# A minibinder for rare lipoprotein A

Our target was rare lipoprotein A from Hyphomicrobium, or possibly one domain of it. Its site combined strands bearing hydrophobic side chains with loops rich in charged ones. Every structure and binding effect here was inferred by computation rather than observed.

The target's sequence: MTTHAPWRAFFAVAALAGAAFVTYADTAAAKTPGKTYCYNKVCHRVKTLDEMEKLVGHEEVLVSSYYDDCKVDKFNPCTRLSSGEEHRPDLPDNAASPVYPNGTILLLEKNGTKLLVRVNNSGPYRKGRMLDVSRAAAEELGFKKKGVAKIKVTVISGPIR

The starting binder: MEELLRRIRELARRYGGFTRRERRRIRRLFREIREADSEFARILAIAALRQVIRRAVFRGPRGRRQRRRASRLYREFSRLANALLTA

The binder presented its third and fourth helices. Its F40, I43, L44, I46 and L85 covered a hydrophobic patch around the target's L107, L116 and I156, while its R50, R54 and Y74 converged on the target's D93. Each design made replacements in the best binder so far, the incumbent.

1. The binder was altered by A47G, F58P and R75E, and its predicted grip loosened greatly. E75 formed a salt bridge with the target's R88, but P58 gave up phenylalanine's packing against target residues R88 and L91, and the binder shifted. Glycine and proline both tend to destabilize helices, so the third helix may have suffered.

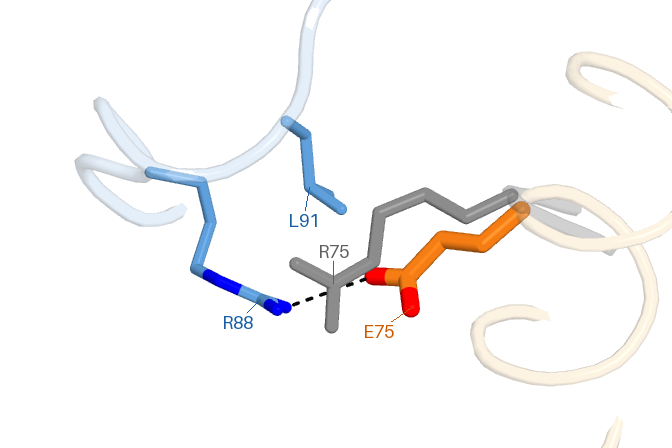
R75E beside the target's R88 and L91, with the old binder laid onto the new pose, the old side chain gray, the new one orange and target residues blue. Here and below, any dashes link polar atoms that lie close in one sampled model; the discussion ignores those that don't recur across predictions.

2. Carrying F40W, R67N and Y74H, the binder was predicted to bind less readily. W40 kept phenylalanine's partners and added the target's G57. However, N67 lost the salt bridge to the target's E86, and H74 kept a hydrogen bond to the target's D93 without packing against it. The binder's I43 and I46 also left the target's L116, so several losses could have contributed.

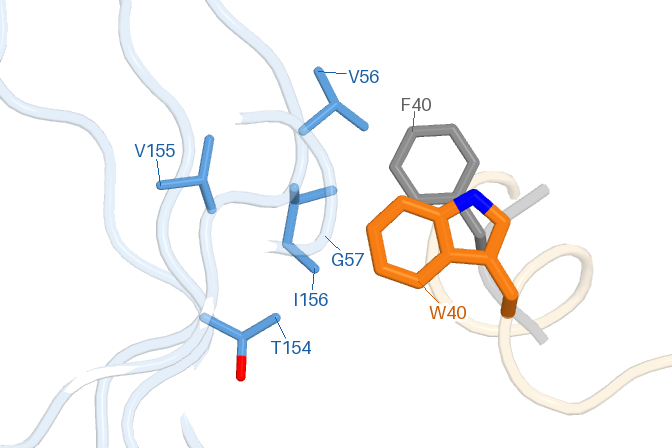
F40W among the target's V56, G57 and I156.

3. After I46K, R50G and N82V, the binder was expected to hold on far more loosely than the incumbent. I46 and R50 had rested against the target's L116, R50 had paired with the target's D93, and N82 had only grazed the surface. The variant could not be placed reliably, leaving no new contacts to interpret. A charge beside the hydrophobic patch and a glycine within a helix were both plausible liabilities.

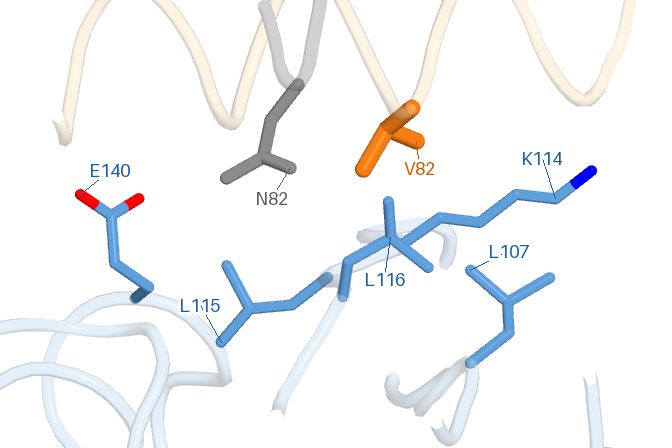
N82V near the target's L115, L116 and E140.

4. The replacements F40W, R67N and S71W loosened the modelled grip. Again W40 reached the target's G57, and N67 lost the bridge to the target's E86. W71 exchanged serine's hydrogen bonds to target residues R88 and D90 for packing against R88 and L91 in that loop. The added bulk apparently did not repay the lost polar contacts.

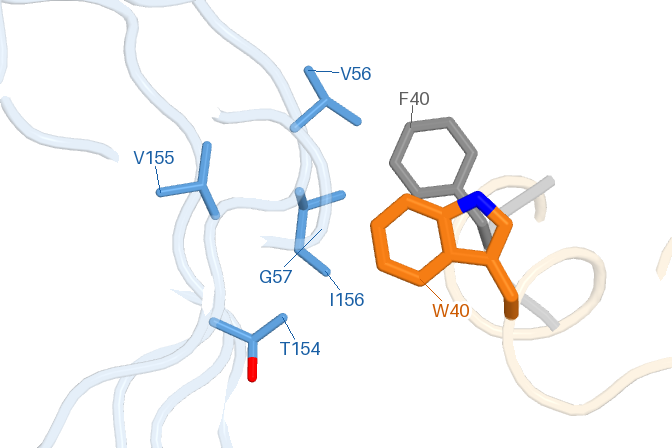
F40W with the target's V56, G57, V155 and I156.

5. With R54Y, F58Y and R75L, the binder was computed to bind less readily. R54 had made a salt bridge to the target's D93 and a hydrogen bond to its N94; tyrosine turned instead to the target's E85 and R118. Y58 only brushed the loop that phenylalanine had leaned on, while L75 met the target's P92. Removing a positive charge from beside the aspartate may have been costly.

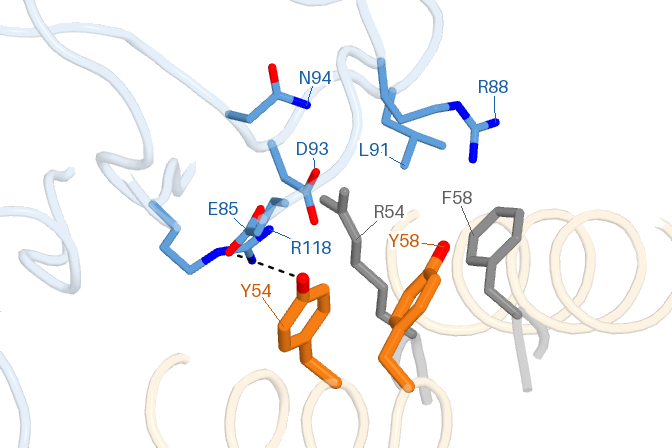
R54Y and F58Y near the target's E85, R88, L91, D93 and R118.

6. After A81I and T86N, the binder was predicted to hold on more tightly than the incumbent, and both replacements were carried forward. T86, near the end of the fourth helix, had scarcely reached the target's K114; asparagine lay against it and hydrogen-bonded to its backbone. Position 81 had no lasting target contact before or after. The new bond offered an explanation, though an indirect contribution from isoleucine remained possible.

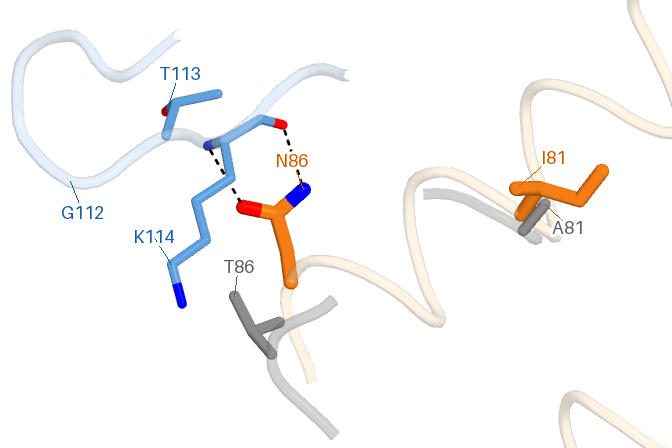
T86N and A81I with the target's G112, T113 and K114.

7. The new incumbent was altered by A47R, Q51W and S71K, which loosened its computed grip. All three found partners on the target: R47 met I105, I156 and S157, W51 met R118, and K71 formed a salt bridge with D90. Yet binder positions 46 and 47 no longer packed against the target's L116. The larger side chains may have disturbed an existing fit.

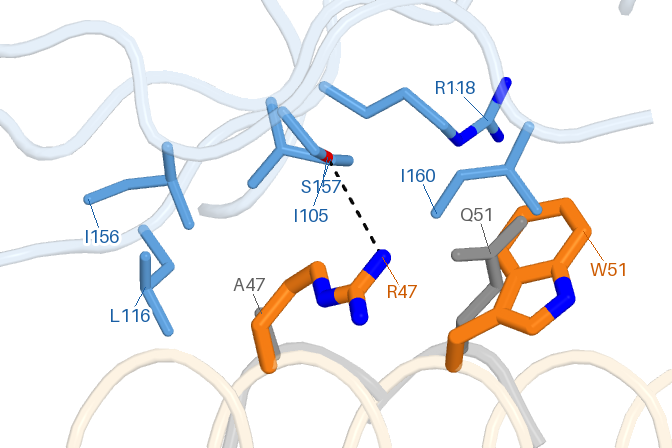
A47R and Q51W among the target's I105, L116, R118, I156 and S157.

8. Bearing F40L, R67A and L85Y, the binder was expected to bind far less readily. F40 had covered the target's V56 and I156, whereas leucine merely skimmed the latter. Y85 stayed on the hydrophobic patch but lost the target's K114, and A67 removed an already faint contact. Poorer packing at binder positions 40 and 85 seemed the likelier cause.

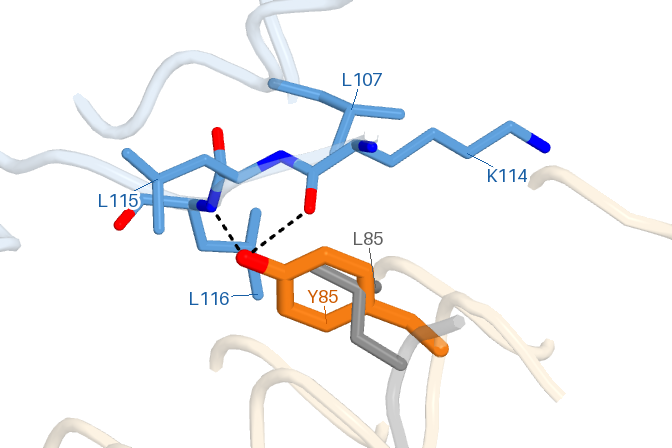
L85Y beside the target's L107, K114, L115 and L116.

9. After A47M and L85W, the modelled hold was far looser than the incumbent's. M47 kept alanine's contact with the target's L116 and added its I105. W85, however, lost leucine's contacts with the target's L115 and L116, and the binder moved. Both replacements were hydrophobic, which suggested a problem of size or shape.

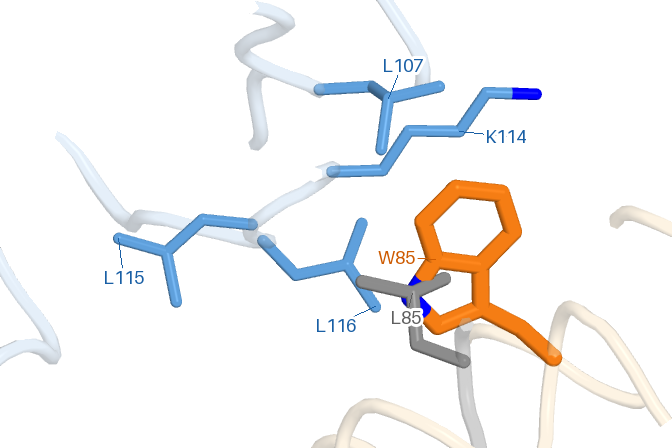
L85W beside the target's L107, K114, L115 and L116.

10. The binder was altered by F40Y and I46A, and its predicted grip slackened. Y40 preserved the ring's packing and added a hydrogen bond to the backbone of the target's I156. A46 hardly reached the target's L116, where isoleucine had packed, and the binder's I43 and L85 both left the target's L107. Lost hydrophobic contact may have outweighed the new bond.

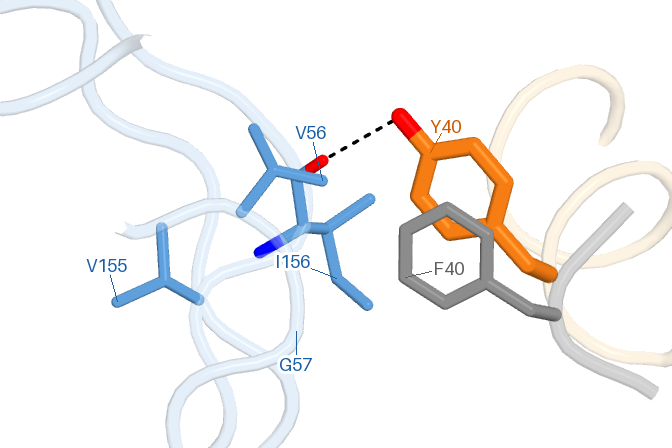
F40Y among the target's V56, G57 and I156.

11. Given N82V and N86D, the binder was computed to bind less readily. V82 settled against the target's L115, which asparagine had only grazed. D86 formed a salt bridge with the target's K114, but the bond to that lysine's backbone disappeared, as did its bridge to the binder's E39. The new charge pair thus seemed to replace an old one.

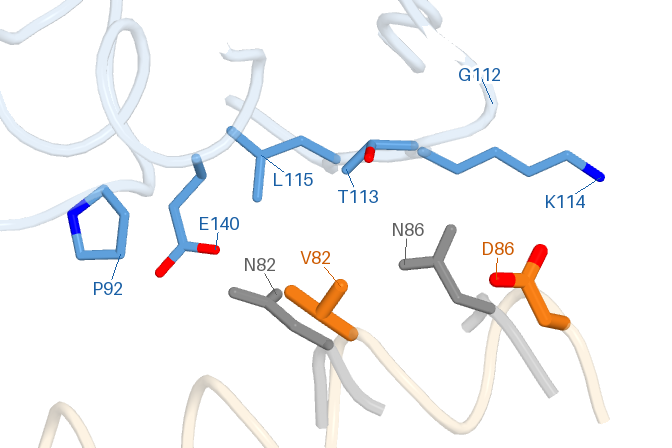
N86D and N82V near the target's P92, K114 and L115.

12. After R54V, R67I and N86G, the binder was predicted to hold on far more loosely than the incumbent. V54 touched the target's P92 and D93 but could not reproduce arginine's salt bridges. I67 met the target's D90, G86 lost the backbone bond to the target's K114, and the pose changed. Hydrophobic side chains probably made poor partners for these acidic loop residues.

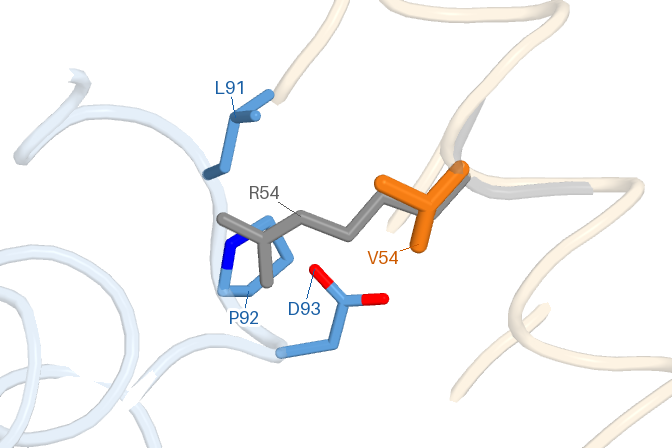
R54V near the target's L91, P92 and D93, with the old binder laid onto the new pose.

13. The replacements E39D, R50Q and N86D left the modelled grip about as it was, and the incumbent stayed. The shorter D39 lost its salt bridge to the target's K114, while D86 made one. Q50 gave up the charge pairing with the target's D93 but still lay against it, and bonded to the backbone of the target's L116. Position 50 apparently did not require a positive charge.

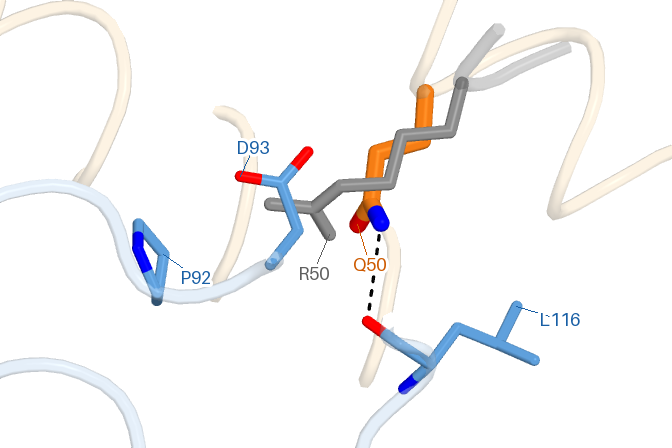
R50Q beside the target's P92, D93 and L116.

14. With L44V, R50H and N82F, the binder was predicted to bind more readily, and all three were carried forward. Where N82 had made only glancing contact, phenylalanine packed against the target's P92, L115 and L116, spanning loop and strand. V44 engaged the target's I156 more fully than leucine had, and H50 stayed against the target's D93 without a salt bridge. Better hydrophobic coverage was a plausible reason, although no replacement was tested alone.

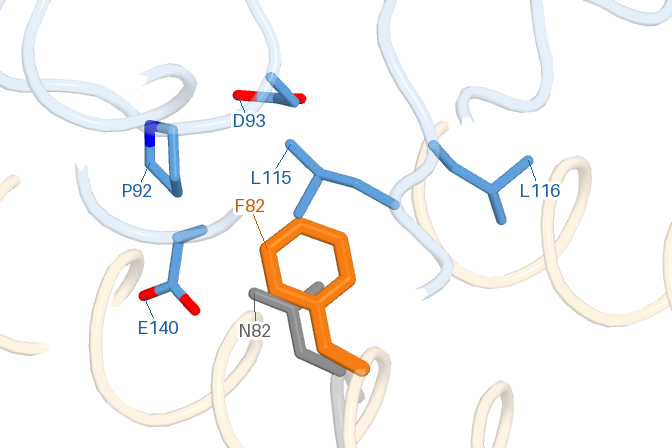
N82F among the target's P92, L115 and L116.

15. After A47P, F58Y and F82Y, the expected hold was far looser than the new incumbent's. Y58 gained a hydrogen bond to the target's R88, but Y82 lost the target's L116. P47 reached the target's I156 while the binder's F40 and V44 came away from it. Proline may have distorted the third helix, and the hydroxyl at binder position 82 may have suited its hydrophobic surroundings poorly.

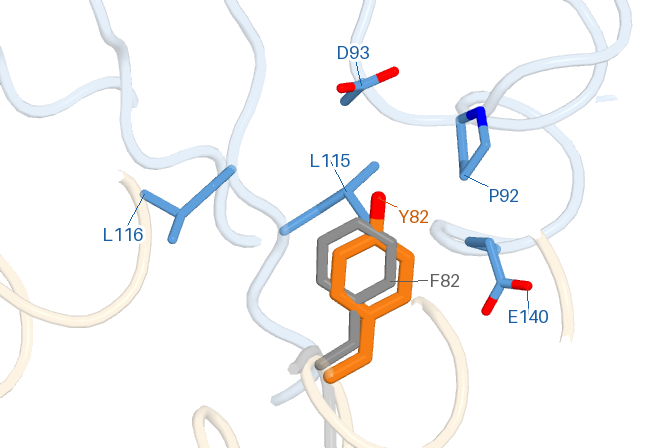
F82Y among the target's P92, L115 and L116.

16. The binder was altered by E39T, R67M and Y74R, and its computed grip weakened greatly. E39 and R67 had formed salt bridges with the target's K114 and E86, respectively, and Y74 had both packed against and hydrogen-bonded to the target's D93. No trustworthy arrangement emerged for the variant, so new contacts could not explain the result.

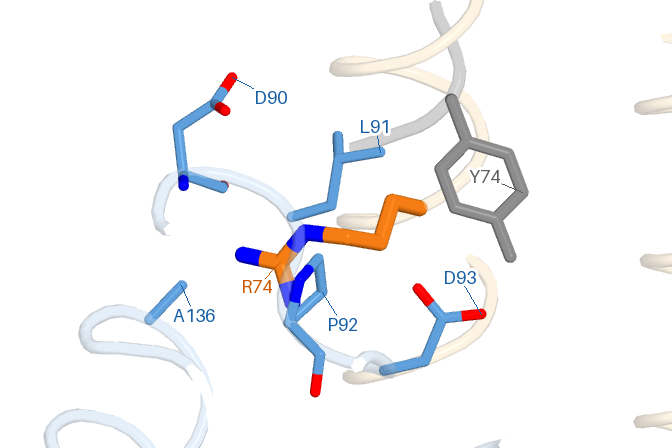
Y74R near the target's D90, L91, P92 and D93, with the variant laid onto the earlier design's pose.

17. Carrying E39D and R54K, the binder was predicted to bind about as before, and neither replacement was kept. Lysine preserved arginine's salt bridge to the target's D93 and hydrogen bond to its N94, though not the bridge to its E85. D39 again let go of the target's K114. Those lost bridges therefore appeared dispensable here.

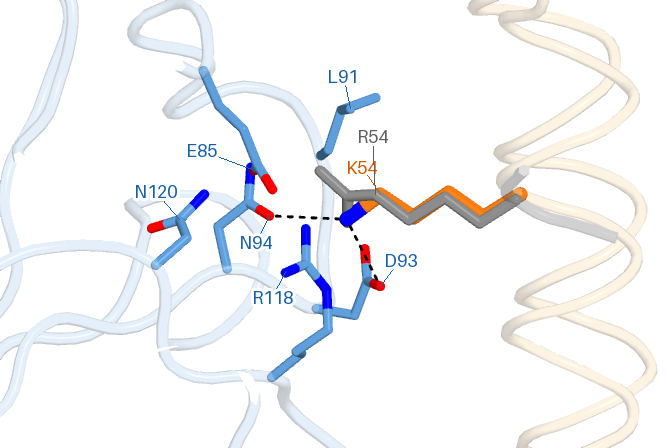
R54K among the target's E85, D93, N94 and R118.

18. After A47E and R54I, the binder was modelled as holding on far more loosely than the incumbent. Position 47 moved from the target's L116 to its I105, bringing a carboxylate to a hydrophobic surface. I54 scarcely reached the target's D93 and made none of arginine's polar bonds. Either mismatch could have accounted for the decline.

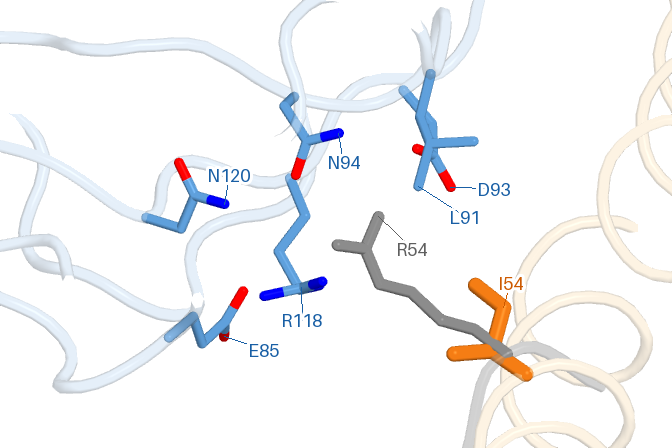
R54I among the target's E85, D93, N94 and R118.

The best binder overall was design 14, which carried L44V, R50H, A81I, N82F and T86N. It was predicted to bind far better than the start, with a confidently modelled interface.

Its sequence: MEELLRRIRELARRYGGFTRRERRRIRRLFREIREADSEFARIVAIAALHQVIRRAVFRGPRGRRQRRRASRLYREFSRLIFALLNA

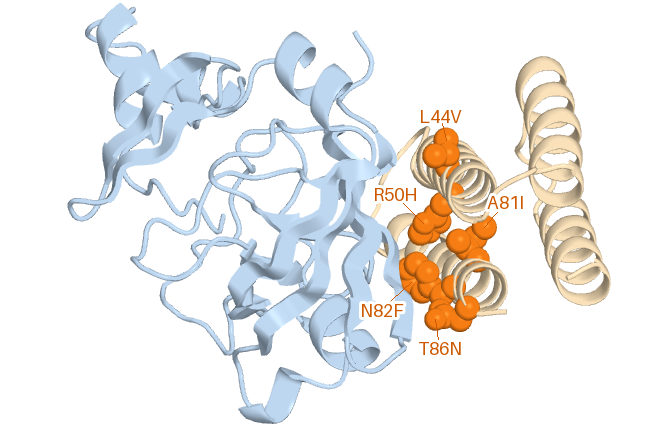
The final complex, with the target pale blue, the binder pale orange and the side chains that differ from the start as orange spheres.

So what did this target want? Because replacements came in groups, the lessons for single positions remained inferences. Over the target's strands, the predictions favored well-fitted hydrophobic side chains: the binder's F40, I43 and V44 around the target's I156, and the binder's small A47, aromatic F82 and aliphatic L85 around the target's L116. Beside these, they favored an asparagine at binder position 86, bonded to the backbone of the target's K114.

At the loops, they favored arginine or lysine at binder position 54 and tyrosine at 74, both engaging the target's D93, with histidine or glutamine tolerated at binder position 50. The binder's F58, R67 and S71 were best left in place. The predictions went against designs that put glycine or proline into the contacting helices, enlarged binder positions 47 or 85, or removed the positive charge at 54, even when those designs gained contacts elsewhere.